# Fitting an antibody Fv to a putative Xre protein from Gordonia

An arginine stood near the start of the target's first helix, with a tyrosine and a phenylalanine about a turn to either side. The target was a putative Xre family DNA binding protein from Gordonia, possibly just one domain of it.

Target sequence: MIDYDTREAAFRAEMTADERAESDARTKNIELQGHLAQVTYDARTRAGLTLADLAERIGEPVDFVEDIEDSGVTPTIELLDRIARACGERLTFTFTAA

Starting Fv: VH: EVKLEESGGGLVQPGGSMKLSCVASGFSSRRYLMNWVRQSPEKGLEWVAEIGFFAPDVVTYYAESVKGRFTISSDKSKRSVYLQMNNLRAEDTGIYFCSLSTKDSDYWGQGTLVTVSS VL: QAVVTQESALTTSPGETVTLTCRSSTGAGGEFSSFNWVQEKPDHLFTGLIGGTTNRLPGVPARFSGSLIGDKAALTITGAQTDDEAIYFCALTLATSTVFGGGTKLTVL

A model of the two together, with the target as the first chain:
Amino acid sequence: MIDYDTREAAFRAEMTADERAESDARTKNIELQGHLAQVTYDARTRAGLTLADLAERIGEPVDFVEDIEDSGVTPTIELLDRIARACGERLTFTFTAA
Amino acid sequence: EVKLEESGGGLVQPGGSMKLSCVASGFSSRRYLMNWVRQSPEKGLEWVAEIGFFAPDVVTYYAESVKGRFTISSDKSKRSVYLQMNNLRAEDTGIYFCSLSTKDSDYWGQGTLVTVSS
Amino acid sequence: QAVVTQESALTTSPGETVTLTCRSSTGAGGEFSSFNWVQEKPDHLFTGLIGGTTNRLPGVPARFSGSLIGDKAALTITGAQTDDEAIYFCALTLATSTVFGGGTKLTVL
């Protein structure tokens, strides 16, 4: 196997202090962004929609929907609700013990 | 469950080109490595190429033996990684595996055979 | 280029402790390097065991452990089982490349 942590550490070491600070700011939300990206992708594909179809239904540019599914942005709760409805689904969520 | 499927292997003449595909399904991480590793009787396991996803950055690496001839790429909308192989040589013959590695997991496909022979 | 060397074959018995070794021609030192272990069973069934030299992946049996002993990486199987019969590859992950060893064929009799 190829070790992810070793490669990531080497890549990070090539960064300047400013680049590391920017990366750390992005990484702060990366797990949440990844989860929301997956939820969006799954809902869209279950509904049989293209990126363009979803974008049209929620009133956003195709590039913006693409950014959501690529973990480039954190959608608001309101936007997630629009995505769910566009896919014929309902937004729900719960907090669970860590 | 995570599943990797390689495709695109076959018989090709020296100097020819071929494109391999690896499709990942059941996978939800946004921070991972995808690798091509080949196996042959002469050389055993040999690392070929890597694409690393370190959101938002994407980086690629190549073994010296393939640099300039092979190109690794991805299509995020298809959850796919590709290996474009140009100017193929007999020593490129082998079974090509894709692998997916995260911080805490490691997945391998079934392999696709590439034979470079005149 | 680094060359990674492993024993070609080892034999053990059920219940025994066996250690497989892995050495790099450039040594164990070096910023951003790790030794990793993968198991191959027929037909080309690869399973990752150890990452980051010592970190057992989730789901890997506790009898497998990775360590660094001097300039060698080691995979230790404490209480070998008959289904541990396989080929074990060591991989040296470097900053921008990866080098595999030749693999160790482990026989459990």
């Amino acid at each position: 196997m190829i070790d992810y942590d070793t490669r990531e550490a080497a890549f990070r070491a090539e960064m300047t202090a400013d680049e590391r600070a920017e990366s750390d700011a992005r990484t702060k939300n990366i797990e949440l962004q990844g989860h929301l990206a997956q939820v969006t992708y799954d809902a869209r594909t279950r509904a049989g929609l293209t990126l363009a179809d979803l974008a049209e239904r929620i009133g956003e540019p195709v590039d913006f929907v693409e950014d959501i599914e690529d973990s480039g942005v954190t959608p608001t709760i309101e936007l997630l609700d629009r995505i769910a409805r566009a896919c014929g689904e309902r937004l729900t969520f719960t907090f669970t013990a860590a | 469950e995570v599943k990797l499927e390689e495709s695109g292997g076959g018989l090709v003449q020296p100097g020819g080109s071929m494109k391999l595909s690896c499709v990942a399904s059941g996978f939800s991480s946004r921070r991972y490595l995808m690798n091509w590793v080949r196996q042959s009787p002469e050389k055993g396991l040999e690392w070929v190429a890597e694409i690393g996803f370190f959101a938002p950055d994407v980086v690629t690496y190549y073994a010296e033996s393939v640099k300039g001839r092979f190109t690794i790429s991805s299509d995020k909308s298809k959850r796919s990684v590709y290996l474009q192989m140009n100017n193929l040589r007999a020593e490129d013959t082998g079974i090509y595996f894709c692998s997916l590695s995260t911080k805490d997991s490691d997945y391998w496909g079934q392999g696709t055979l590439v034979t470079v022979s005149s | 280029q680094a060359v990674v060397t492993q024993e070609s074959a080892l034999t053990t018995s059920p219940g025994e402790t066996v250690t497989l070794t892995c050495r790099s021609s450039t040594g164990a030192g070096g910023e951003f390097s790790s030794f990793n272990w993968v198991q191959e069973k027929p037909d080309h069934l690869f399973t990752g065991l150890i990452g980051g030299t010592t970190n057992r992946l989730p789901g890997v049996p506790a009898r497998f452990s990775g360590s660094l002993i001097g300039d060698k990486a080691a995979l230790t199987i404490t209480g070998a089982q008959t289904d541990d019969e396989a080929i074990y590859f060591c991989a040296l992950t470097l900053a921008t490349s990866t080098v595999f060893g030749g693999g160790t064929k482990l026989t459990v009799l």

Each effect reported here rests on a model's assessment of a predicted interface, so neither structures nor outcomes were measured. HC and LC mark the binder's heavy and light chains, numbered sequentially along each, and unprefixed residues belong to the target. The starting design, which the model could not place reliably, was the first running best.

## The heavy-chain loops

Candidate 1, with HC R30N (CDR-H1), A55G (CDR-H2) and D106S (CDR-H3), was flagged as probably indistinguishable from the running best in predicted binding. Removing two charges and a methyl group left the placement uncertain, so there were no contacts to interpret. The starting design stayed.

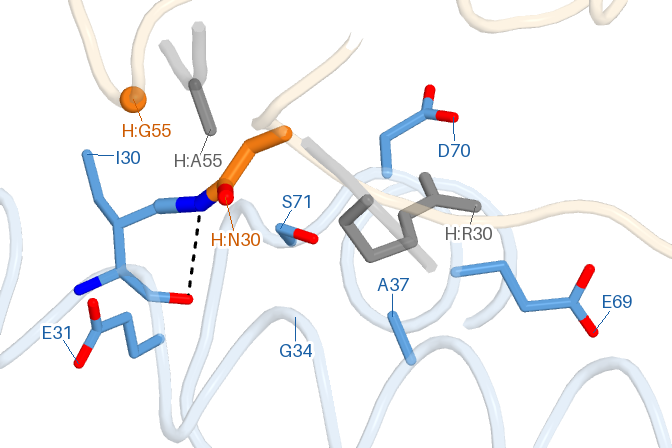
HC R30N and A55G near target Ile30, Asp70 and Ser71, with old side chains gray, new ones orange and target residues blue. Each close-up shows one of several predicted models, with close polar atoms joined by dashes; the text goes by what most predictions agree on, which may be fewer bonds.

Candidate 2, HC F54V (CDR-H2) with LC N36L (CDR-L1), was predicted to bind worse than the running best and was dropped. It gave up an aromatic ring and a polar amide, but without a dependable pose the cause remained unknown.

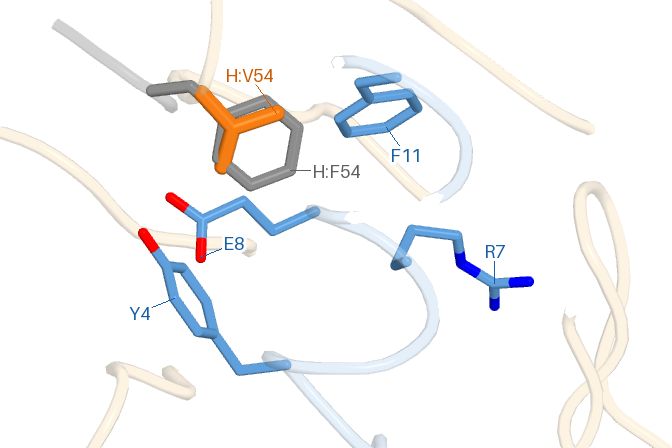
HC F54V with target Tyr4, Arg7, Glu8 and Phe11.

With HC A55F and D57M (CDR-H2) and LC T98D (CDR-L3) applied in candidate 3, predicted binding was enhanced, making this the running best. A defined pose emerged. HC Phe55 lay against Arg26, Thr27 and Gly72 and made a backbone hydrogen bond to Ser23, while HC Met57 touched Phe11 and Glu19. LC Asp98 met Ile2 and formed a salt bridge with Arg7. Added nonpolar surface and a complementary charge plausibly helped settle the complex, though their shares could not be separated.

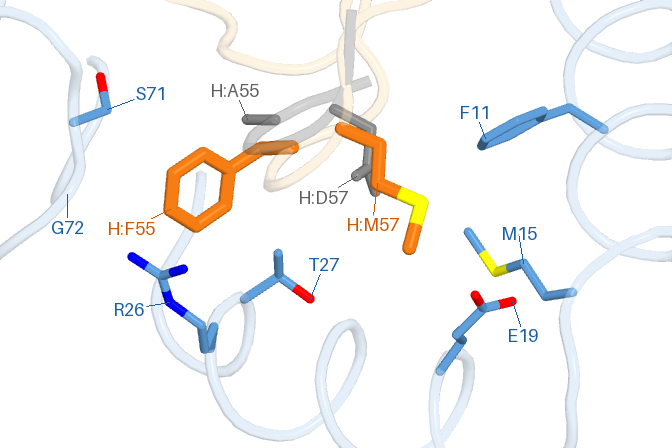
HC A55F and D57M with target Phe11, Glu19, Arg26 and Thr27.

With HC S29L, R30G and L33F (CDR-H1) plus HC F54Y, candidate 4 was expected to bind far more tightly, and became the running best. HC Phe54 had rested on Tyr4, Arg7, Glu8 and Phe11. The tyrosine lay along Glu8, Phe11, Arg12 and Met15 and hydrogen-bonded to Glu8 and Arg12, suggesting that a ring with a polar tip suited this partly charged helix face. HC Phe33 added Ile2 to the leucine's contacts with Tyr4 and Arg7, and HC Leu29 gained a backbone hydrogen bond to Ser71.

The combination won despite losing HC Arg30's hydrogen bonds to Gln33 and Ser71 and LC Asp98's salt bridge. No single substitution could be credited.

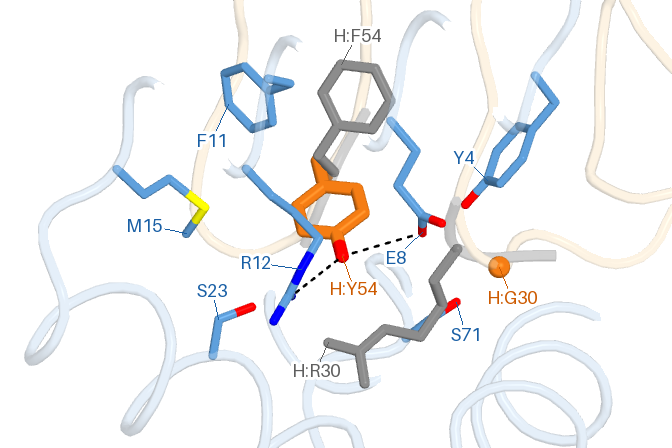
HC F54Y and R30G with target Glu8, Phe11, Arg12, Met15 and Ser71.

## The target's N-terminus and neighboring helices

Given HC N35Y (CDR-H1), HC S101N (CDR-H3) and LC L57I (CDR-L2), the model expected essentially unaltered binding for candidate 5, so candidate 4 stayed. HC Tyr35 reached Met1 and hydrogen-bonded to the backbone of Ile2, which the asparagine had only grazed. HC Asn101 added a bond to the Tyr4 backbone, and LC Ile57 still touched Met1, although LC Val38 no longer did. Extra contacts here brought no evident benefit.

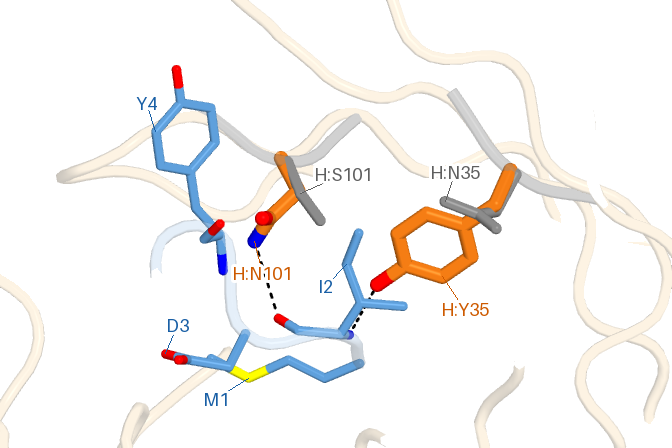
HC S101N and N35Y with target Met1, Ile2 and Tyr4.

The predicted outcome of candidate 6, HC R31Y (CDR-H1) with LC T96I (CDR-L3), was a loss, and it was set aside. HC Arg31 had touched Tyr4 and Ile30, paired with Glu8 and hydrogen-bonded to Ser23 and Thr27. Tyrosine kept only Tyr4. Since LC position 96 merely brushed Arg7 either way, losing the arginine's polar network was the likelier cause, even though this relieved a close approach to the like-charged Arg12.

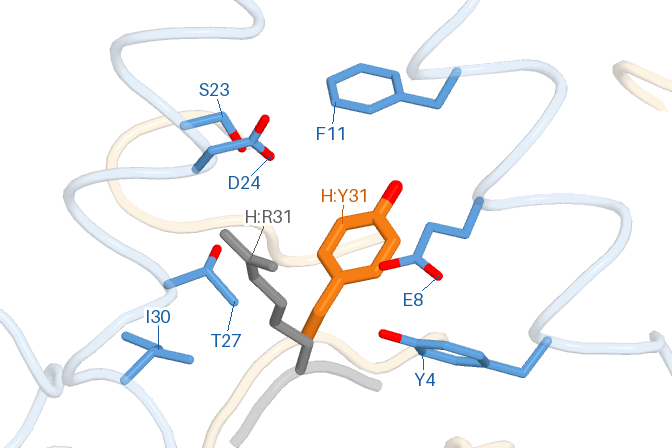
HC R31Y with target Tyr4, Glu8, Ser23, Thr27 and Ile30.

Candidate 7, carrying HC L29E, Y54P and F55V with LC N36Y, was flagged as probably looser in the model and went no further. HC Pro54 retained only Phe11 and lost the tyrosine's hydrogen bonds. HC Val55 kept its backbone bond and Thr27 but left Arg26, Asp67, Asp70 and Gly72. HC Glu29 lost the bond to Ser71, and LC Tyr36 lost Asp3. The smaller CDR-H2 side chains probably covered too little surface.

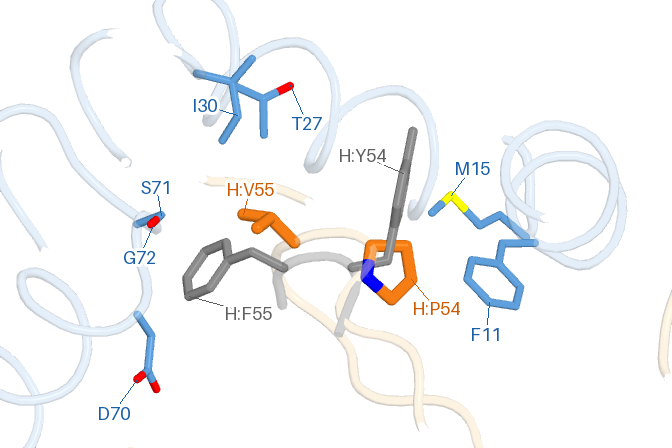
HC F55V and Y54P with target Phe11, Met15, Thr27 and Asp70.

Candidate 8, HC F33I with LC L94F and S97T (CDR-L3), was modelled as a worse binder than the running best and was discarded. HC Ile33 still met Ile2, Tyr4 and Arg7, and both LC positions kept their backbone bonds to Arg7. Those contacts did not explain the decline, although HC Tyr54's lost bond to Glu8 hinted at a subtle shift.

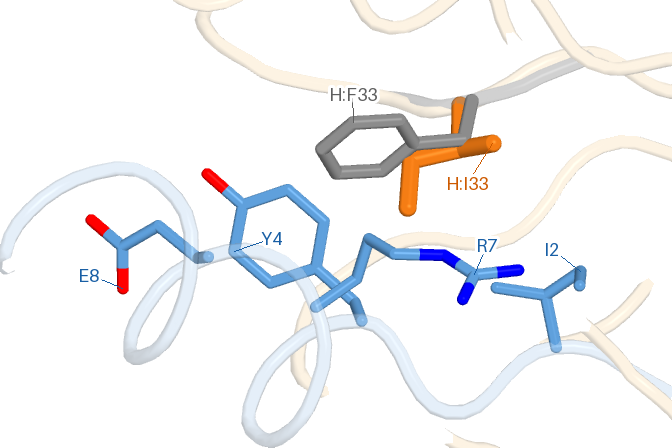
HC F33I with target Ile2, Tyr4 and Arg7.

With HC K103S and D106K (CDR-H3) and LC L57E and D98L applied, candidate 9 had reduced predicted binding and was not kept. HC Ser103 still touched Tyr4 but could not replace the lysine's salt bridge to Asp5. LC Glu57 lost the leucine's contact with Met1, whereas HC Lys106 stayed on Met1 and LC Leu98 added it to Ile2. Breaking an ion pair and placing a carboxylate by a hydrophobic side chain were both plausible costs.

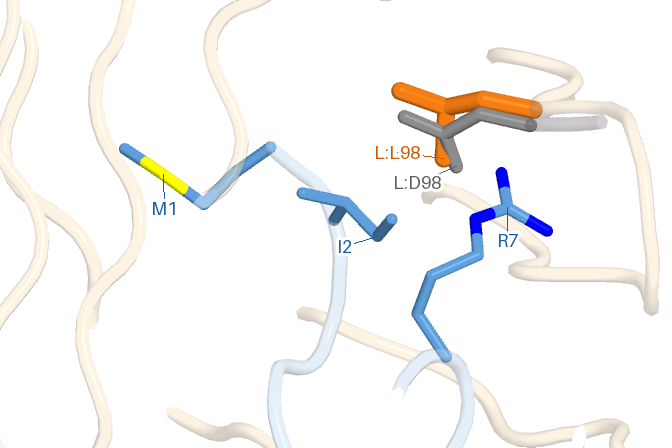
LC D98L with target Met1, Ile2 and Arg7.

With HC S28K (CDR-H1), HC E50W (CDR-H2) and LC A95L (CDR-L3), candidate 10 was expected to bind far less tightly, leaving candidate 4 in place. HC Trp50 touched Arg7 without the glutamate's salt bridge, and LC Leu95 traded a backbone bond to Arg7 for contact with Ala10. HC position 28 remained peripheral. Disrupting Arg7's polar partners probably mattered, even though LC Asp98 paired with it again.

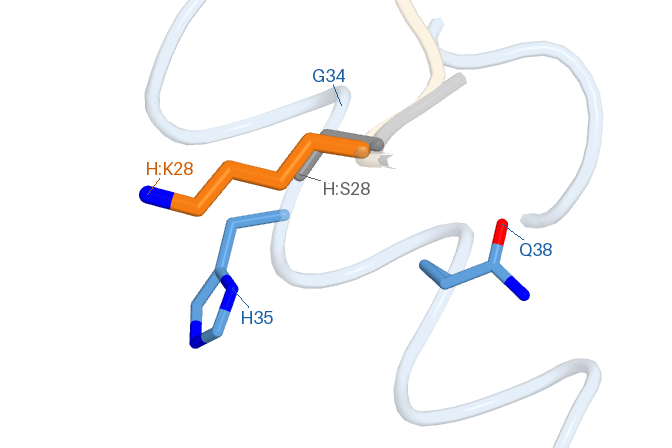
HC S28K with target Gly34, His35 and Gln38.

Given HC F27Y (CDR-H1), HC E50Y and LC N36I, the model expected diminished binding for candidate 11, which was also dropped. HC Tyr27 gained a backbone bond to Gln38, and LC Ile36 preserved the contacts with Met1 and Asp3. HC Tyr50, like the tryptophan, touched Arg7 without offsetting its charge, strengthening the inference that an acid belonged there.

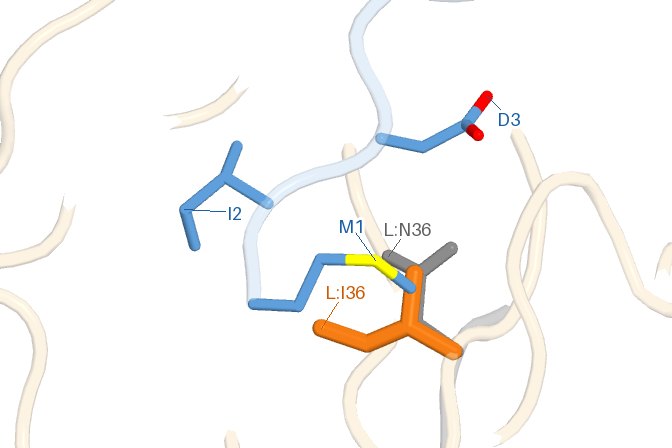
LC N36I with target Met1, Ile2 and Asp3.

## CDR-H1 and the surrounding loops

The predicted outcome of candidate 12, HC F27D with S28F, was an improvement, and it became the running best. HC Phe27 had only skimmed Gln38, whereas the aspartate rested against it and hydrogen-bonded to His35. HC Phe28 made little contact, and backbone bonds from HC Leu29 to Ser71 and HC Ser101 to Ile2 disappeared. A small acceptor beside the histidine was the most apparent explanation, though it was not tested alone.

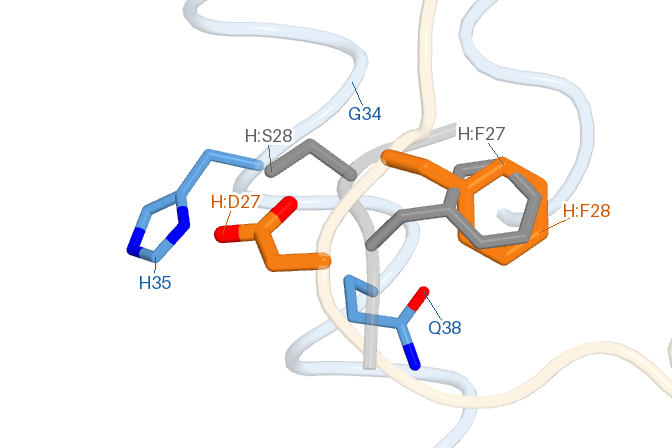
HC S28F and F27D with target Gly34, His35 and Gln38.

Candidate 13, HC M34I (CDR-H1) with LC N36S, was flagged as probably level with the running best in predicted binding, so candidate 12 stayed. HC position 34 had no stable target contact in either form. LC Ser36 kept Met1 and lost Asp3, which LC Ser34 picked up through a hydrogen bond, perhaps in compensation.

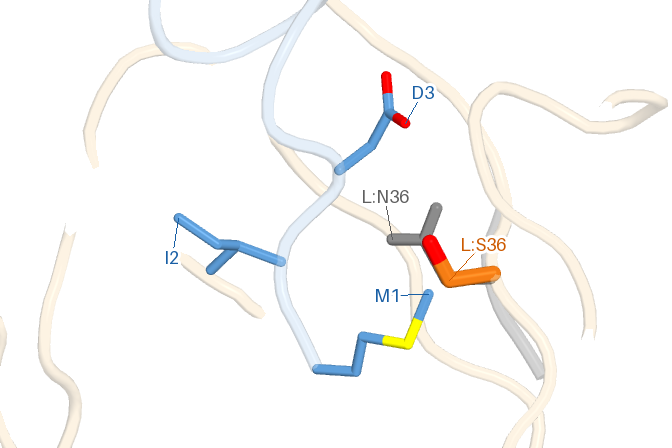
LC N36S with target Met1, Ile2 and Asp3.

Candidate 14, HC L29I and R31K with LC F32D (CDR-L1) and D98W, was computed to bind far worse than the running best and was rejected. HC Lys31 kept the charge but lost Tyr4 and the hydrogen bonds to Ser23 and Thr27. LC Asp32 abandoned Ala9, Ala10 and Ala13, a nonpolar patch that likely suited phenylalanine better. HC Ile29 moved from Gly34 and Gln38 to Glu31 and His35, and LC Trp98 exchanged Ile2 for Met1, Asp3 and Arg7. Several losses may have compounded.

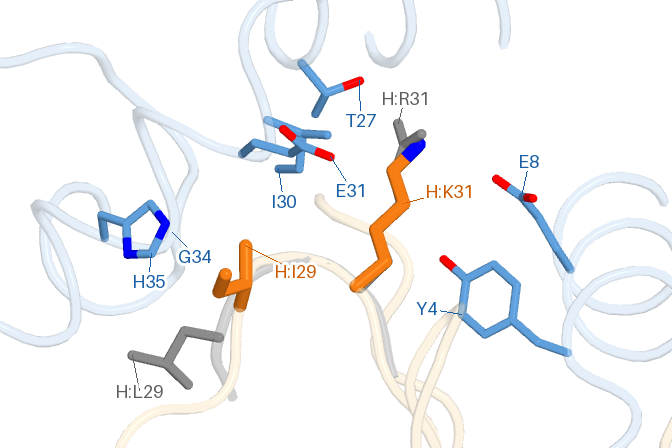
HC R31K and L29I with target Tyr4, Thr27, Ile30, Glu31 and His35.

With HC R31L and LC S34R (CDR-L1) applied, predicted binding fell sharply, and candidate 15 was not carried forward. HC Leu31, unable to hydrogen-bond through its side chain, retained only Ile30. LC Arg34 touched Asp3 but lost the serine's bond to Thr6. Either polar loss could have contributed.

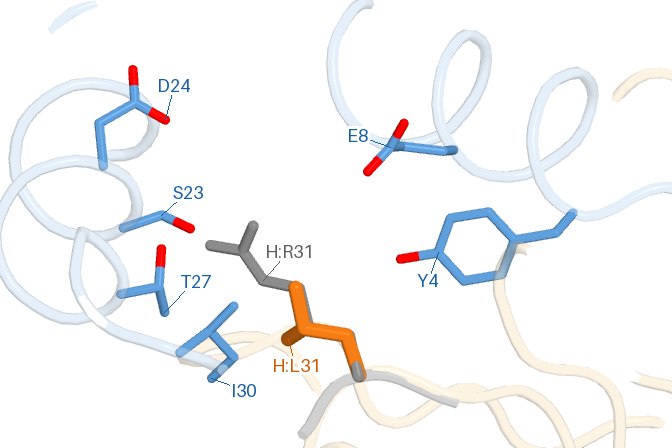
HC R31L with target Tyr4, Ser23, Thr27 and Ile30.

With HC Y54G and LC G52K (CDR-L2), candidate 16 was expected to bind much less tightly and was discarded. HC Gly54 surrendered all the tyrosine's contacts from Glu8 to Met15, and neighboring HC Phe55 lost Ser23 and Arg26. LC Lys52 kept the backbone bond to Asp3 and added packing there. As with valine and proline, removing the ring at HC position 54 was the likely problem.

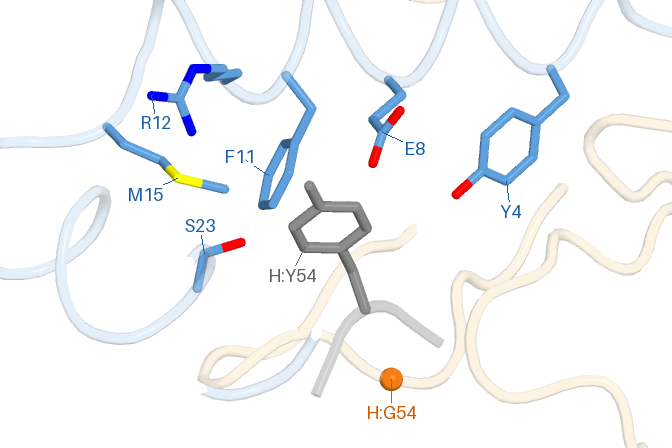
HC Y54G with target Glu8, Phe11, Arg12 and Met15.

Given HC D27F and R31K, the model expected diminished binding for candidate 17, which did not displace the running best. HC Phe27 lay against Gly34, His35 and Gln38 without the aspartate's hydrogen bond. HC Lys31 held Tyr4 and Thr27 but lost Ser23 and Ile30. Both changes may have hurt, and charge alone apparently could not reproduce arginine's branched hydrogen-bonding group.

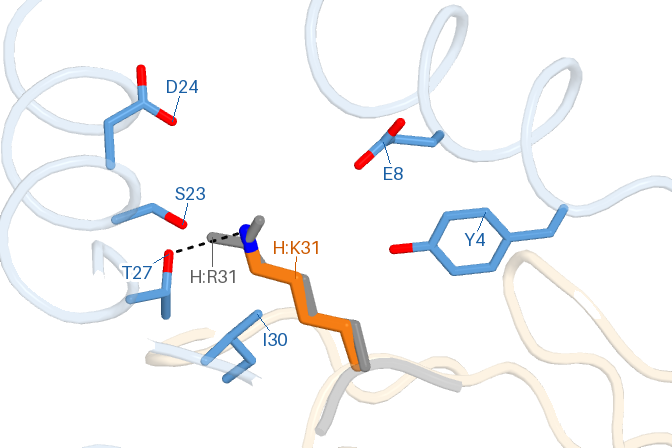
HC R31K with target Tyr4, Ser23, Thr27 and Ile30.

## The whole interface

Candidate 12 was the overall best, with a confidently modelled interface and far better predicted binding than the start. It carried HC F27D, S28F, S29L, R30G, L33F, F54Y, A55F and D57M, plus LC T98D.

Final Fv: VH: EVKLEESGGGLVQPGGSMKLSCVASGDFLGRYFMNWVRQSPEKGLEWVAEIGFYFPMVVTYYAESVKGRFTISSDKSKRSVYLQMNNLRAEDTGIYFCSLSTKDSDYWGQGTLVTVSS VL: QAVVTQESALTTSPGETVTLTCRSSTGAGGEFSSFNWVQEKPDHLFTGLIGGTTNRLPGVPARFSGSLIGDKAALTITGAQTDDEAIYFCALTLATSDVFGGGTKLTVL

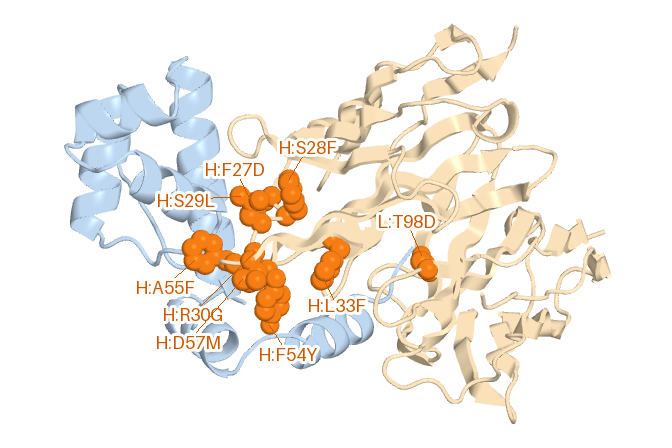
The final complex, with the target pale blue, the binder pale orange and side chains differing from the start as orange spheres.

Because substitutions came in groups, individual preferences remained inferences. The predictions favored surrounding Arg7 with an acid at HC position 50, a phenylalanine at HC position 33 and backbone hydrogen bonds from CDR-L3. They favored HC Tyr54 along Glu8 to Met15, HC Phe55 by Arg26 and Thr27, HC Met57 on Phe11, and HC Arg31 reaching Ser23 and Thr27. Around that core, they favored HC Asp27 beside His35, HC Lys103 opposite Asp5, LC Phe32 on the alanine patch and a hydrophobic LC position 57 against Met1.

Extra contacts at the N-terminus offered little. The changes to avoid, by these predictions, were shrinking the CDR-H2 aromatics, replacing HC Glu50 with a ring, putting acids against nonpolar patches and exchanging HC Arg31, even for lysine.